The target was a DUF2147 domain-containing protein from Brumimicrobium, possibly a single domain of the full protein. The site lay across several strands and their adjoining loops, where a cluster of acidic side chains sat beside an aromatic, hydrophobic patch.

Target sequence: MNNALLILMLSFFSFVSHTQTVEGIWQTFSESGELQSDVKLYVKNGKLYGKMLKFYNSKANQNDKKCLKCKGERKNQPLVGLTFMNGLSKSGDEWEGDEVLLDPENGKEYDGKIWLINENKLAMRGYLGWLYETQYWKRKQ

The binder was a nanobody of 113 residues, which began as: DVQLQASGGGSVQAGGSLRLSCVASQNTSIFGRVGWYRQVPGSQRERVALIDGDKTYYAGSVEGRFTISRDNAKNSIYLQMNNLKPEDSAVYYCRALSREAYWGQGTQVTVSS

Backbone model:
């Protein structure tokens, strides 16, 4: 009877709860699964913002383009670095707002909603008239 | 286009109740993001209540006192306002989601102390 080998590995699995956040760099994809862009999401003064960082593949020509149809301070600004997500408010586990999503191709702003599916997957919903479309973004590692 | 008609405003003593109605020209049940907003002259318009699908959202200043609801058969959204306070005095607007955000005509609510 050998009790001398009882190594008490009462490991204190401190469950380190990682705070899930929408902030970071996210990758966007086409309907066919082609990588299209990197975007940066960040919170400032309790509001969520997003900037376009880089475009890939069939969207790569956008790296050299400007927002010709934007209004105000964003008119004629490069797409790279452009704020396209502009001041969403937190509501429970979601971020949403009226006219907070810019489409640089037509310069219009739409209602939007964002929530985490999990720590590496994000849902972004844009509202077009009576319809909506939801995209799923992947956290860039 | 969505056309909106807001009604039901009026004058009421503090602690009283009012029910606002908004009739839309199109069925608002489709993808339903509809809300009530208010504005005091010289201030920005404030969202008071929102229905987005099956979820409802309220401004902190009105939570527990106001209830937004929808009757799809009547193409209507409502705001039940209870325990009204003088700071609730404003012009109230309804908004249904559209590509071009259209605001309904406002209805005045005045709460006297």
């Amino acid at each position: 009877m050998n009790n001398a080998l009882l190594i008490l590995m009462l490991s204190f699995f401190s469950f380190v709860s990682h705070t899930q956040t929408v902030e970071g760099i996210w990758q966007t994809f086409s309907e066919s699964g082609e990588l299209q862009s990197d975007v940066k999401l960040y919170v400032k003064n309790g509001k969520l913002y997003g900037k376009m960082l880089k475009f890939y593949n069939s969207k790569a020509n956008q790296n050299d383009k400007k927002c010709l149809k934007c209004k105000g301070e964003r008119k004629n600004q490069p797409l790279v670095g452009l704020t396209f997500m502009n001041g969403l408010s937190k509501s429970g586990d979601e971020w949403e707002g009226d006219e907070v999503l810019l489409d640089p191709e037509n310069g219009k702003e739409y209602d939007g909603k964002i929530w985490l599916i999990n720590e590496n997957k994000l849902a972004m919903r844009g509202y077009l008239g009576w319809l909506y479309e939801t995209q799923y973004w992947k956290r860039k590692q | 286009d969505v056309q909106l008609q807001a009604s039901g405003g009026g004058s009421v003593q503090a602690g009283g109740s009012l029910r606002l109605s908004c009739v839309a020209s199109q069925n608002t049940s489709i993808f339903g993001r509809v809300g009530w907003y208010r504005q005091v002259p010289g201030s920005q318009r404030e969202r008071v209540a929102l229905i987005d699908g099956d979820k409802t959202y309220y401004a902190g200043s009105v939570e527990g006192r106001f209830t937004i609801s929808r009757d799809n058969a009547k193409n209507s959204i409502y705001l039940q306002m209870n325990n009204l306070k003088p700071e609730d005095s404003a012009v109230y607007y309804c908004r249904a989601l559209s590509r071009e955000a259209y605001w309904g005509q406002g209805t005045q609510v005045t709460v006297s102390s």

All structures and all shifts in binding described here were computed, and none was measured. Residues are numbered sequentially along each chain, without an antibody numbering scheme. Each mutant was compared with the parent sequence, meaning the best design up to that point.

The first mutant was R33Y/L97K. The binder's R33, in CDR1, formed salt bridges with target E96, D98 and D111 and lay against D111 and Y127, while its L97, in CDR3, touched target D111, Y127 and G129. The mutant ranked worse and was dropped. It could not be placed reliably on the target, so neither mutation could be singled out.

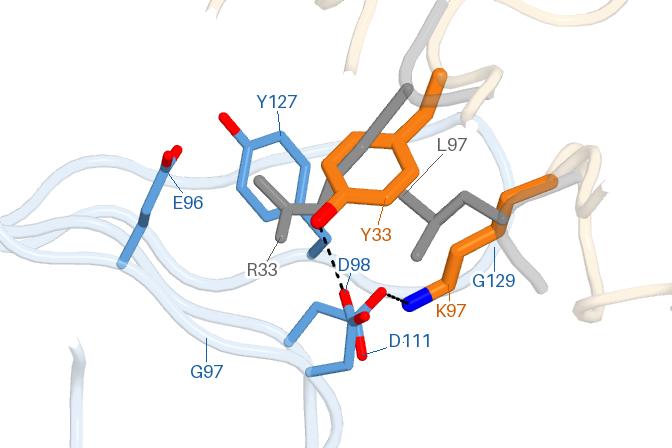
R33Y/L97K near target E96, D98, D111 and Y127, with old side chains in gray, new ones in orange and target residues in blue. In every panel, a dashed line is a polar contact in that particular model; the description keeps to bonds found in a majority of the models.

Y57N/L97K paired the same replacement of the CDR3 leucine with a change in CDR2, where binder Y57 rested on target S91 and hydrogen-bonded to E94. This ranked worse than the parent sequence, with no dependable model of the complex. A charged lysine may have suited the leucine's place beside target Y127 poorly, but L97K was never tried alone.

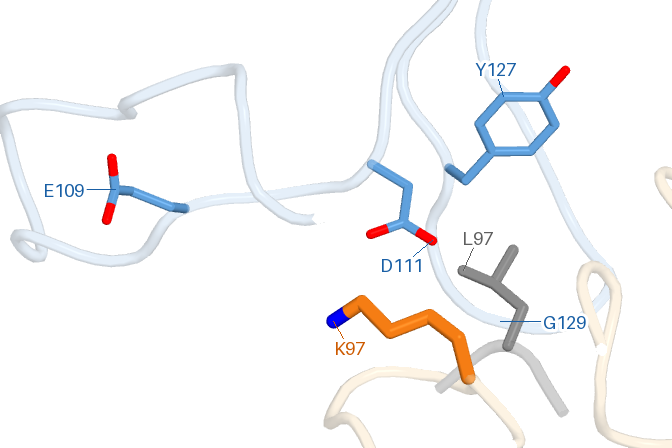
L97K beside target D111, Y127 and G129.

In D52N/R95K, both mutations fell on charged residues. Binder D52, in CDR2, made a salt bridge with target K113 and both touched and hydrogen-bonded to Y127. Binder R95, in CDR3, paired with target D98 and D111. The result ranked worse, and its binding geometry was uncertain. Asparagine lacks aspartate's charge, and lysine lacks the broad guanidinium group that lets arginine span neighbouring carboxylates, so either could have been responsible.

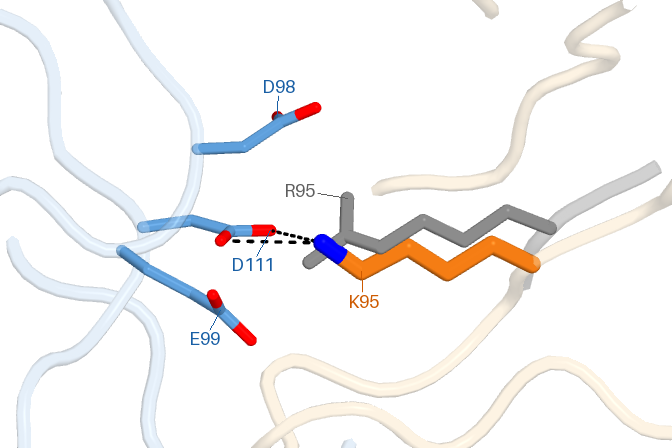
R95K beside target D98, E99 and D111.

F31Y/R95E added a hydroxyl to CDR1 residue F31, which only grazed target W130, and reversed the charge facing target D98 and D111. It ranked worse and yielded no trustworthy pose. Repulsion between the new glutamate and those aspartates was a plausible cause.

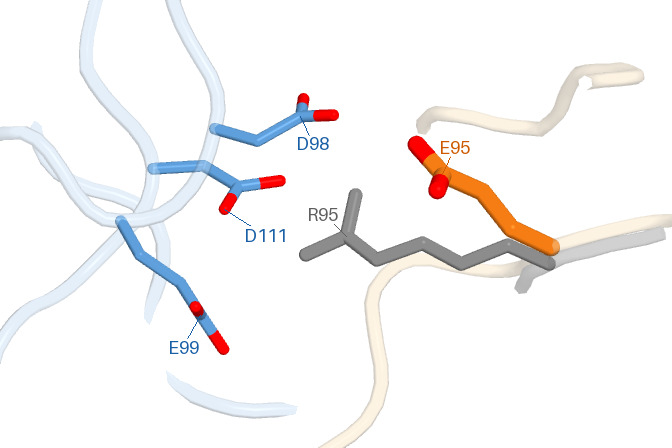
R95E laid onto the parent sequence's pose, near target D98, E99 and D111.

N27M/R33Y changed two CDR1 residues: N27, which had no stable contact with the target, and R33, the partner of target E96, D98 and D111. The pair ranked worse, with no clear placement on the target. Given their different roles, the arginine seemed the likelier loss.

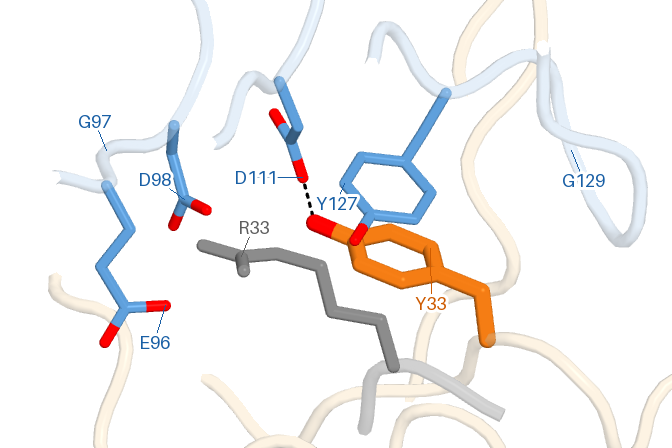
R33Y among target E96, D98, D111 and Y127.

R33Y was then made alone, exchanging that same arginine over the target's acidic cluster for a neutral aromatic ring. It too ranked worse, which showed that this mutation was enough to harm predicted binding. No reliable pose emerged, but tyrosine cannot form salt bridges as arginine does, and that probably explained the decline. The starting design remained the parent sequence.

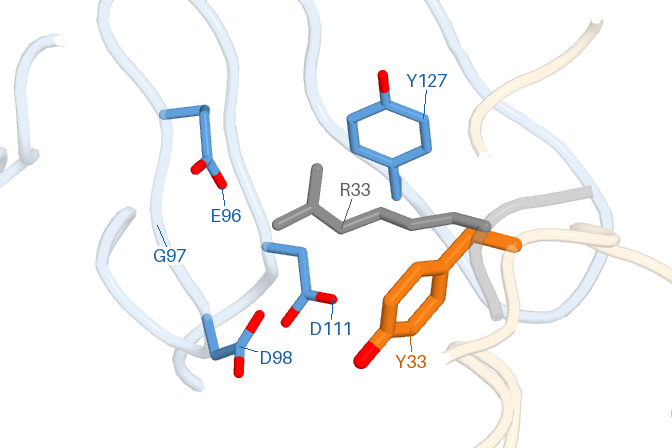
R33Y laid onto the parent sequence's pose, among target E96, D98, D111 and Y127.

G32L/K55R put a side chain on CDR1 residue G32, which had no lasting target contact, and replaced the CDR2 lysine that formed a salt bridge with target E94. This mutant ranked far better and became the parent sequence. The new L32 nestled against target Y127, W130 and L131, while R55 kept the bridge to target E94 and added D93. Elsewhere, binder Y57 gained contact with target E96 and binder R99 with target W130, and binder L97 lost its contact with target G129. Leucine probably covered hydrophobic surface that glycine had left open, and arginine's wider charged head could serve adjacent acids. Because the mutations arrived together, their shares of the gain were unknown.

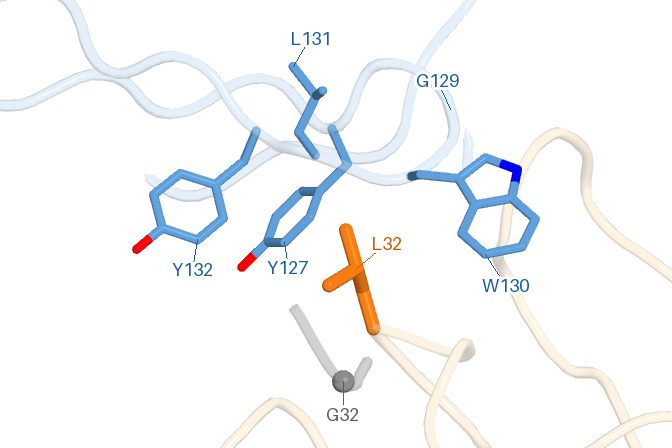
G32L beside target Y127, W130 and L131.

R95S placed a short, neutral side chain where the binder's arginine reached target D98 and D111. The mutant ranked far worse and could not be positioned with confidence. As a single mutation, it tied the loss directly to position 95, most likely because serine had neither the length nor the charge to engage those aspartates.

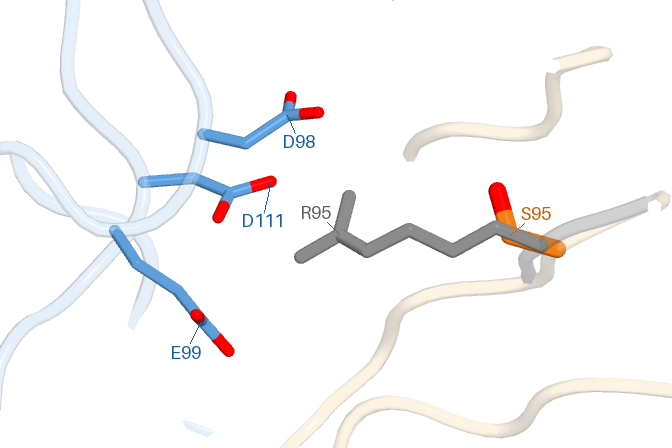
R95S laid onto the parent sequence's pose, near target D98, E99 and D111.

L32Y/S98F introduced aromatic rings at binder L32, which lay on target Y127, W130 and L131, and at CDR3 residue S98, which only brushed target G129 and W130. It ranked worse. Y32 retained the leucine's partners, reached target Y132 and hydrogen-bonded to the backbone of W130. Binder F98 leaned on target W130, and binder R99 gained packing and a backbone hydrogen bond with target G129. These added contacts did not explain the result, a reminder that a more extensive interface need not be predicted to bind more tightly.

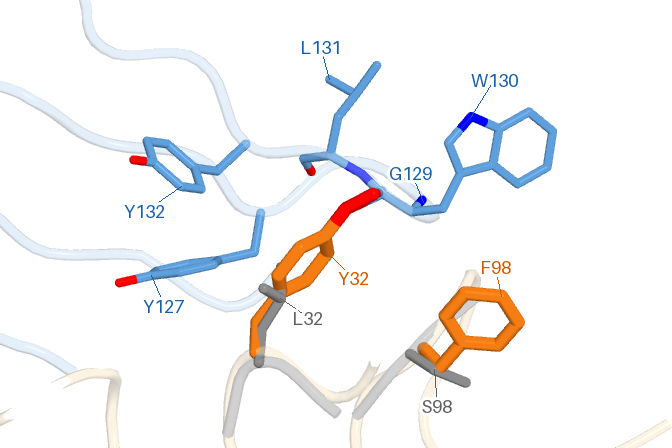
L32Y/S98F near target Y127, G129, W130, L131 and Y132.

Y57K replaced the CDR2 tyrosine that now touched target S91 and E96 and hydrogen-bonded to E94. It ranked better and was carried forward with G32L/K55R. The lysine still lay against target S91 and E96, but it also hydrogen-bonded to the side chain and backbone of S91 and formed a salt bridge with E94. A flexible, positively charged side chain apparently suited this polar, acidic edge better than a neutral ring did.

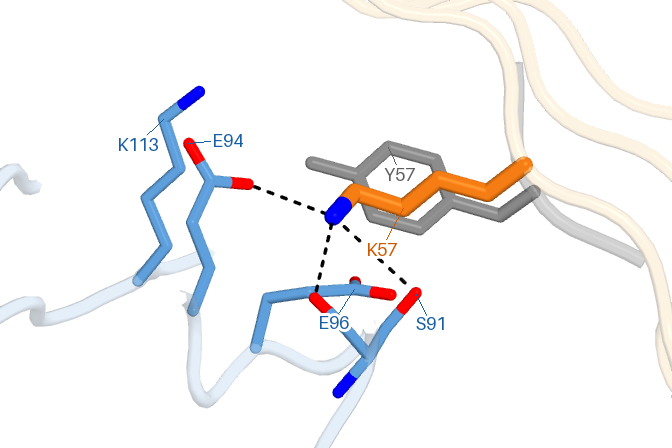
Y57K beside target S91, E94, E96 and K113.

L32P/D52E came next. In the updated parent sequence, binder L32 touched target Y127 and L131, while binder D52 paired with target K113, hydrogen-bonded to Y127 and sat near the like charge of E94. The double mutant ranked far worse. P32 contacted target Y127 and W130, and E52 kept the aspartate's partners but also approached target E96. Binder S98 gained a backbone hydrogen bond with target W130. However, binder R55 lost its bridge to target D93, and binder K57 lost its contacts with target E96 and the S91 backbone. The longer acid may have added repulsion, or proline may have strained CDR1.

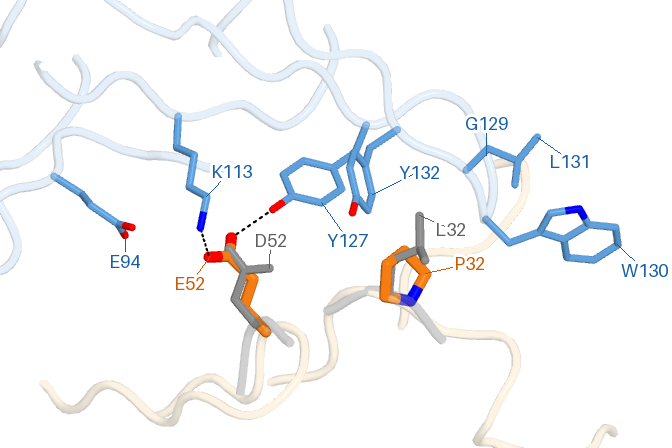
L32P/D52E near target E94, K113, Y127, W130 and L131.

L32W/L97I enlarged the binder leucine lying on target Y127 and L131 and moved the branch point of the one lying on target D111 and Y127. Together they ranked far worse. W32 spread over target Y127, W130, L131 and Y132, but I97 touched only target D111, and binder K57 lost its hydrogen bond to the target's S91 backbone. Side-chain shape around Y127 may have mattered more than hydrophobic bulk, though neither mutation was isolated.

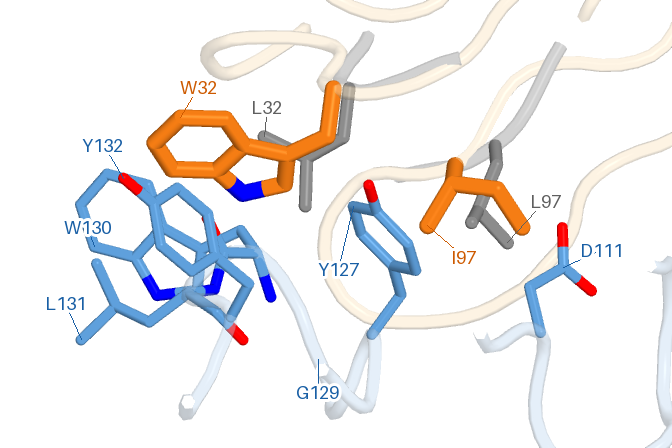
L32W/L97I near target D111, Y127, W130, L131 and Y132.

I30L/S98F altered a CDR1 residue and a CDR3 residue that both rested against target W130 in the parent sequence. The ranking was essentially unchanged, and the mutations were not kept. L30 no longer held a steady contact, whereas F98 touched W130 and made a backbone-to-backbone hydrogen bond with it, and binder L32 also met that tryptophan. The gains and losses may simply have cancelled.

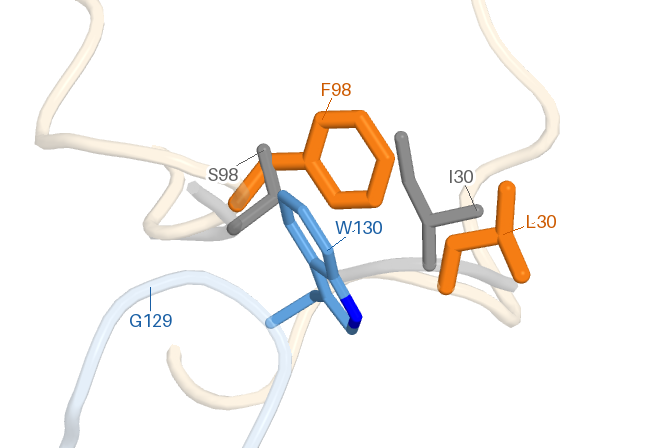
I30L/S98F beside target G129 and W130.

Both mutations of L50H/D52V lay in CDR2, where L50 made only glancing contact with target E96 and D52 engaged target K113 and Y127. This combination ranked far worse, leaving no credible pose to inspect. Valine could supply neither the salt bridge nor the hydrogen bond of the aspartate, a likely cost, although the histidine may have contributed.

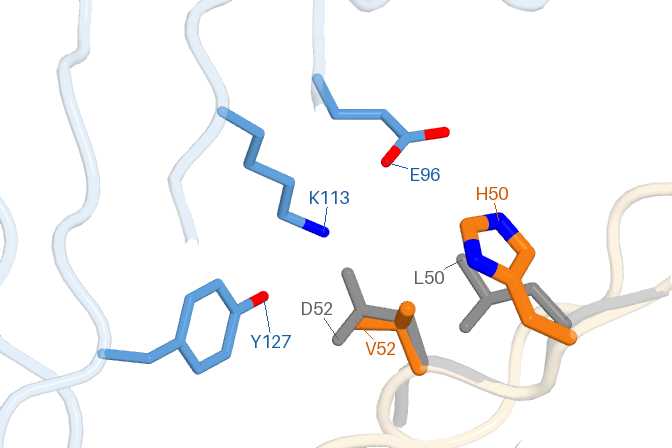
L50H/D52V laid onto the parent sequence's pose, near target E96, K113 and Y127.

R33I substituted a branched hydrocarbon for the binder arginine that bridged target E96, D98 and D111 and lay against Y127. It ranked far worse, and the complex could not be modelled reliably. With both tyrosine and isoleucine losing ground as single mutations, position 33 appeared to need arginine's charge and reach.

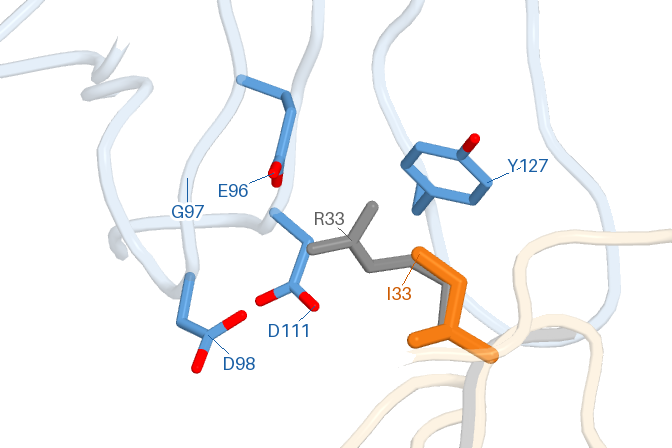
R33I laid onto the parent sequence's pose, among target E96, D98, D111 and Y127.

R33Y/D52T put neutral, hydroxyl-bearing side chains in place of the binder's partners for the acidic cluster and for target K113. Against the parent sequence it ranked far worse, with no well-defined pose. Hydroxyl groups can form hydrogen bonds, but here they were probably poor substitutes for complementary charges.

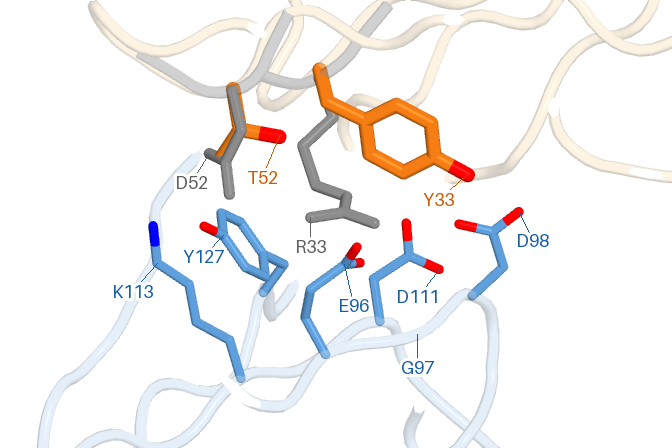
R33Y/D52T laid onto the parent sequence's pose, near target E96, D98, D111, K113 and Y127.

L50S/R95L shortened the CDR2 leucine that skimmed target E96 and put a leucine where binder R95 paired with target D98 and D111. The mutant ranked far worse, and its placement was unresolved. The serine's effect could not be separated, but every other mutant lacking R95 had also declined, which pointed to the lost salt bridges.

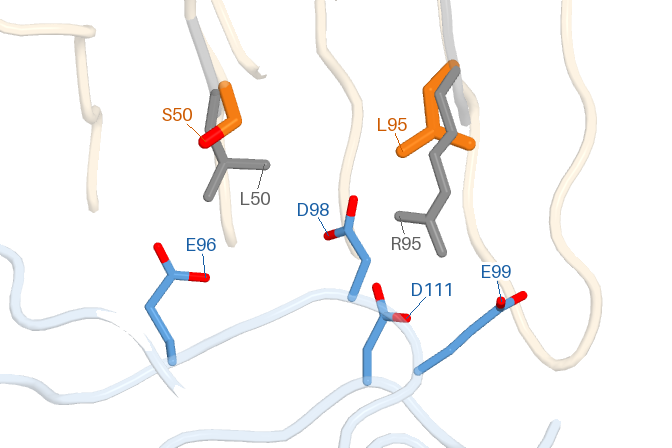
L50S/R95L laid onto the parent sequence's pose, near target E96, D98, E99 and D111.

The best design overall was G32L/K55R/Y57K. It ranked far better than the starting nanobody, and its interface was predicted with moderate confidence.

Final sequence: DVQLQASGGGSVQAGGSLRLSCVASQNTSIFLRVGWYRQVPGSQRERVALIDGDRTKYAGSVEGRFTISRDNAKNSIYLQMNNLKPEDSAVYYCRALSREAYWGQGTQVTVSS

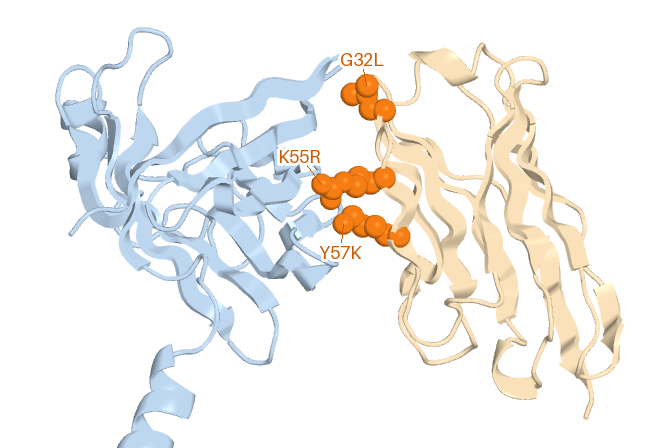
The whole final complex, with the target in pale blue, the binder in pale orange and the side chains of G32L/K55R/Y57K as orange spheres.

Against this target, the predictions favored a binder that met the acidic surface with long, positively charged side chains. Binder R33 and R95 carried the core at target E96, D98 and D111, supported by framework residues Y37 and R47, which were never varied. At the edge formed by target S91, D93 and E94, lysine was preferred to tyrosine at binder position 57, and arginine at 55 was favored together with leucine at 32. That leucine and binder L97 lay against target Y127, while binder I30, S98 and R99 lined target W130. An aspartate at binder position 52 complemented target K113.

The predictions disfavored replacing either core arginine, the clearest lesson because single mutants showed it. More tentatively, since the evidence came from double mutants, they disfavored neutralizing or lengthening binder D52, replacing L97, and putting proline or a large aromatic residue at position 32. Matched charges and medium-sized hydrophobic side chains did more for predicted binding than extra contacts alone.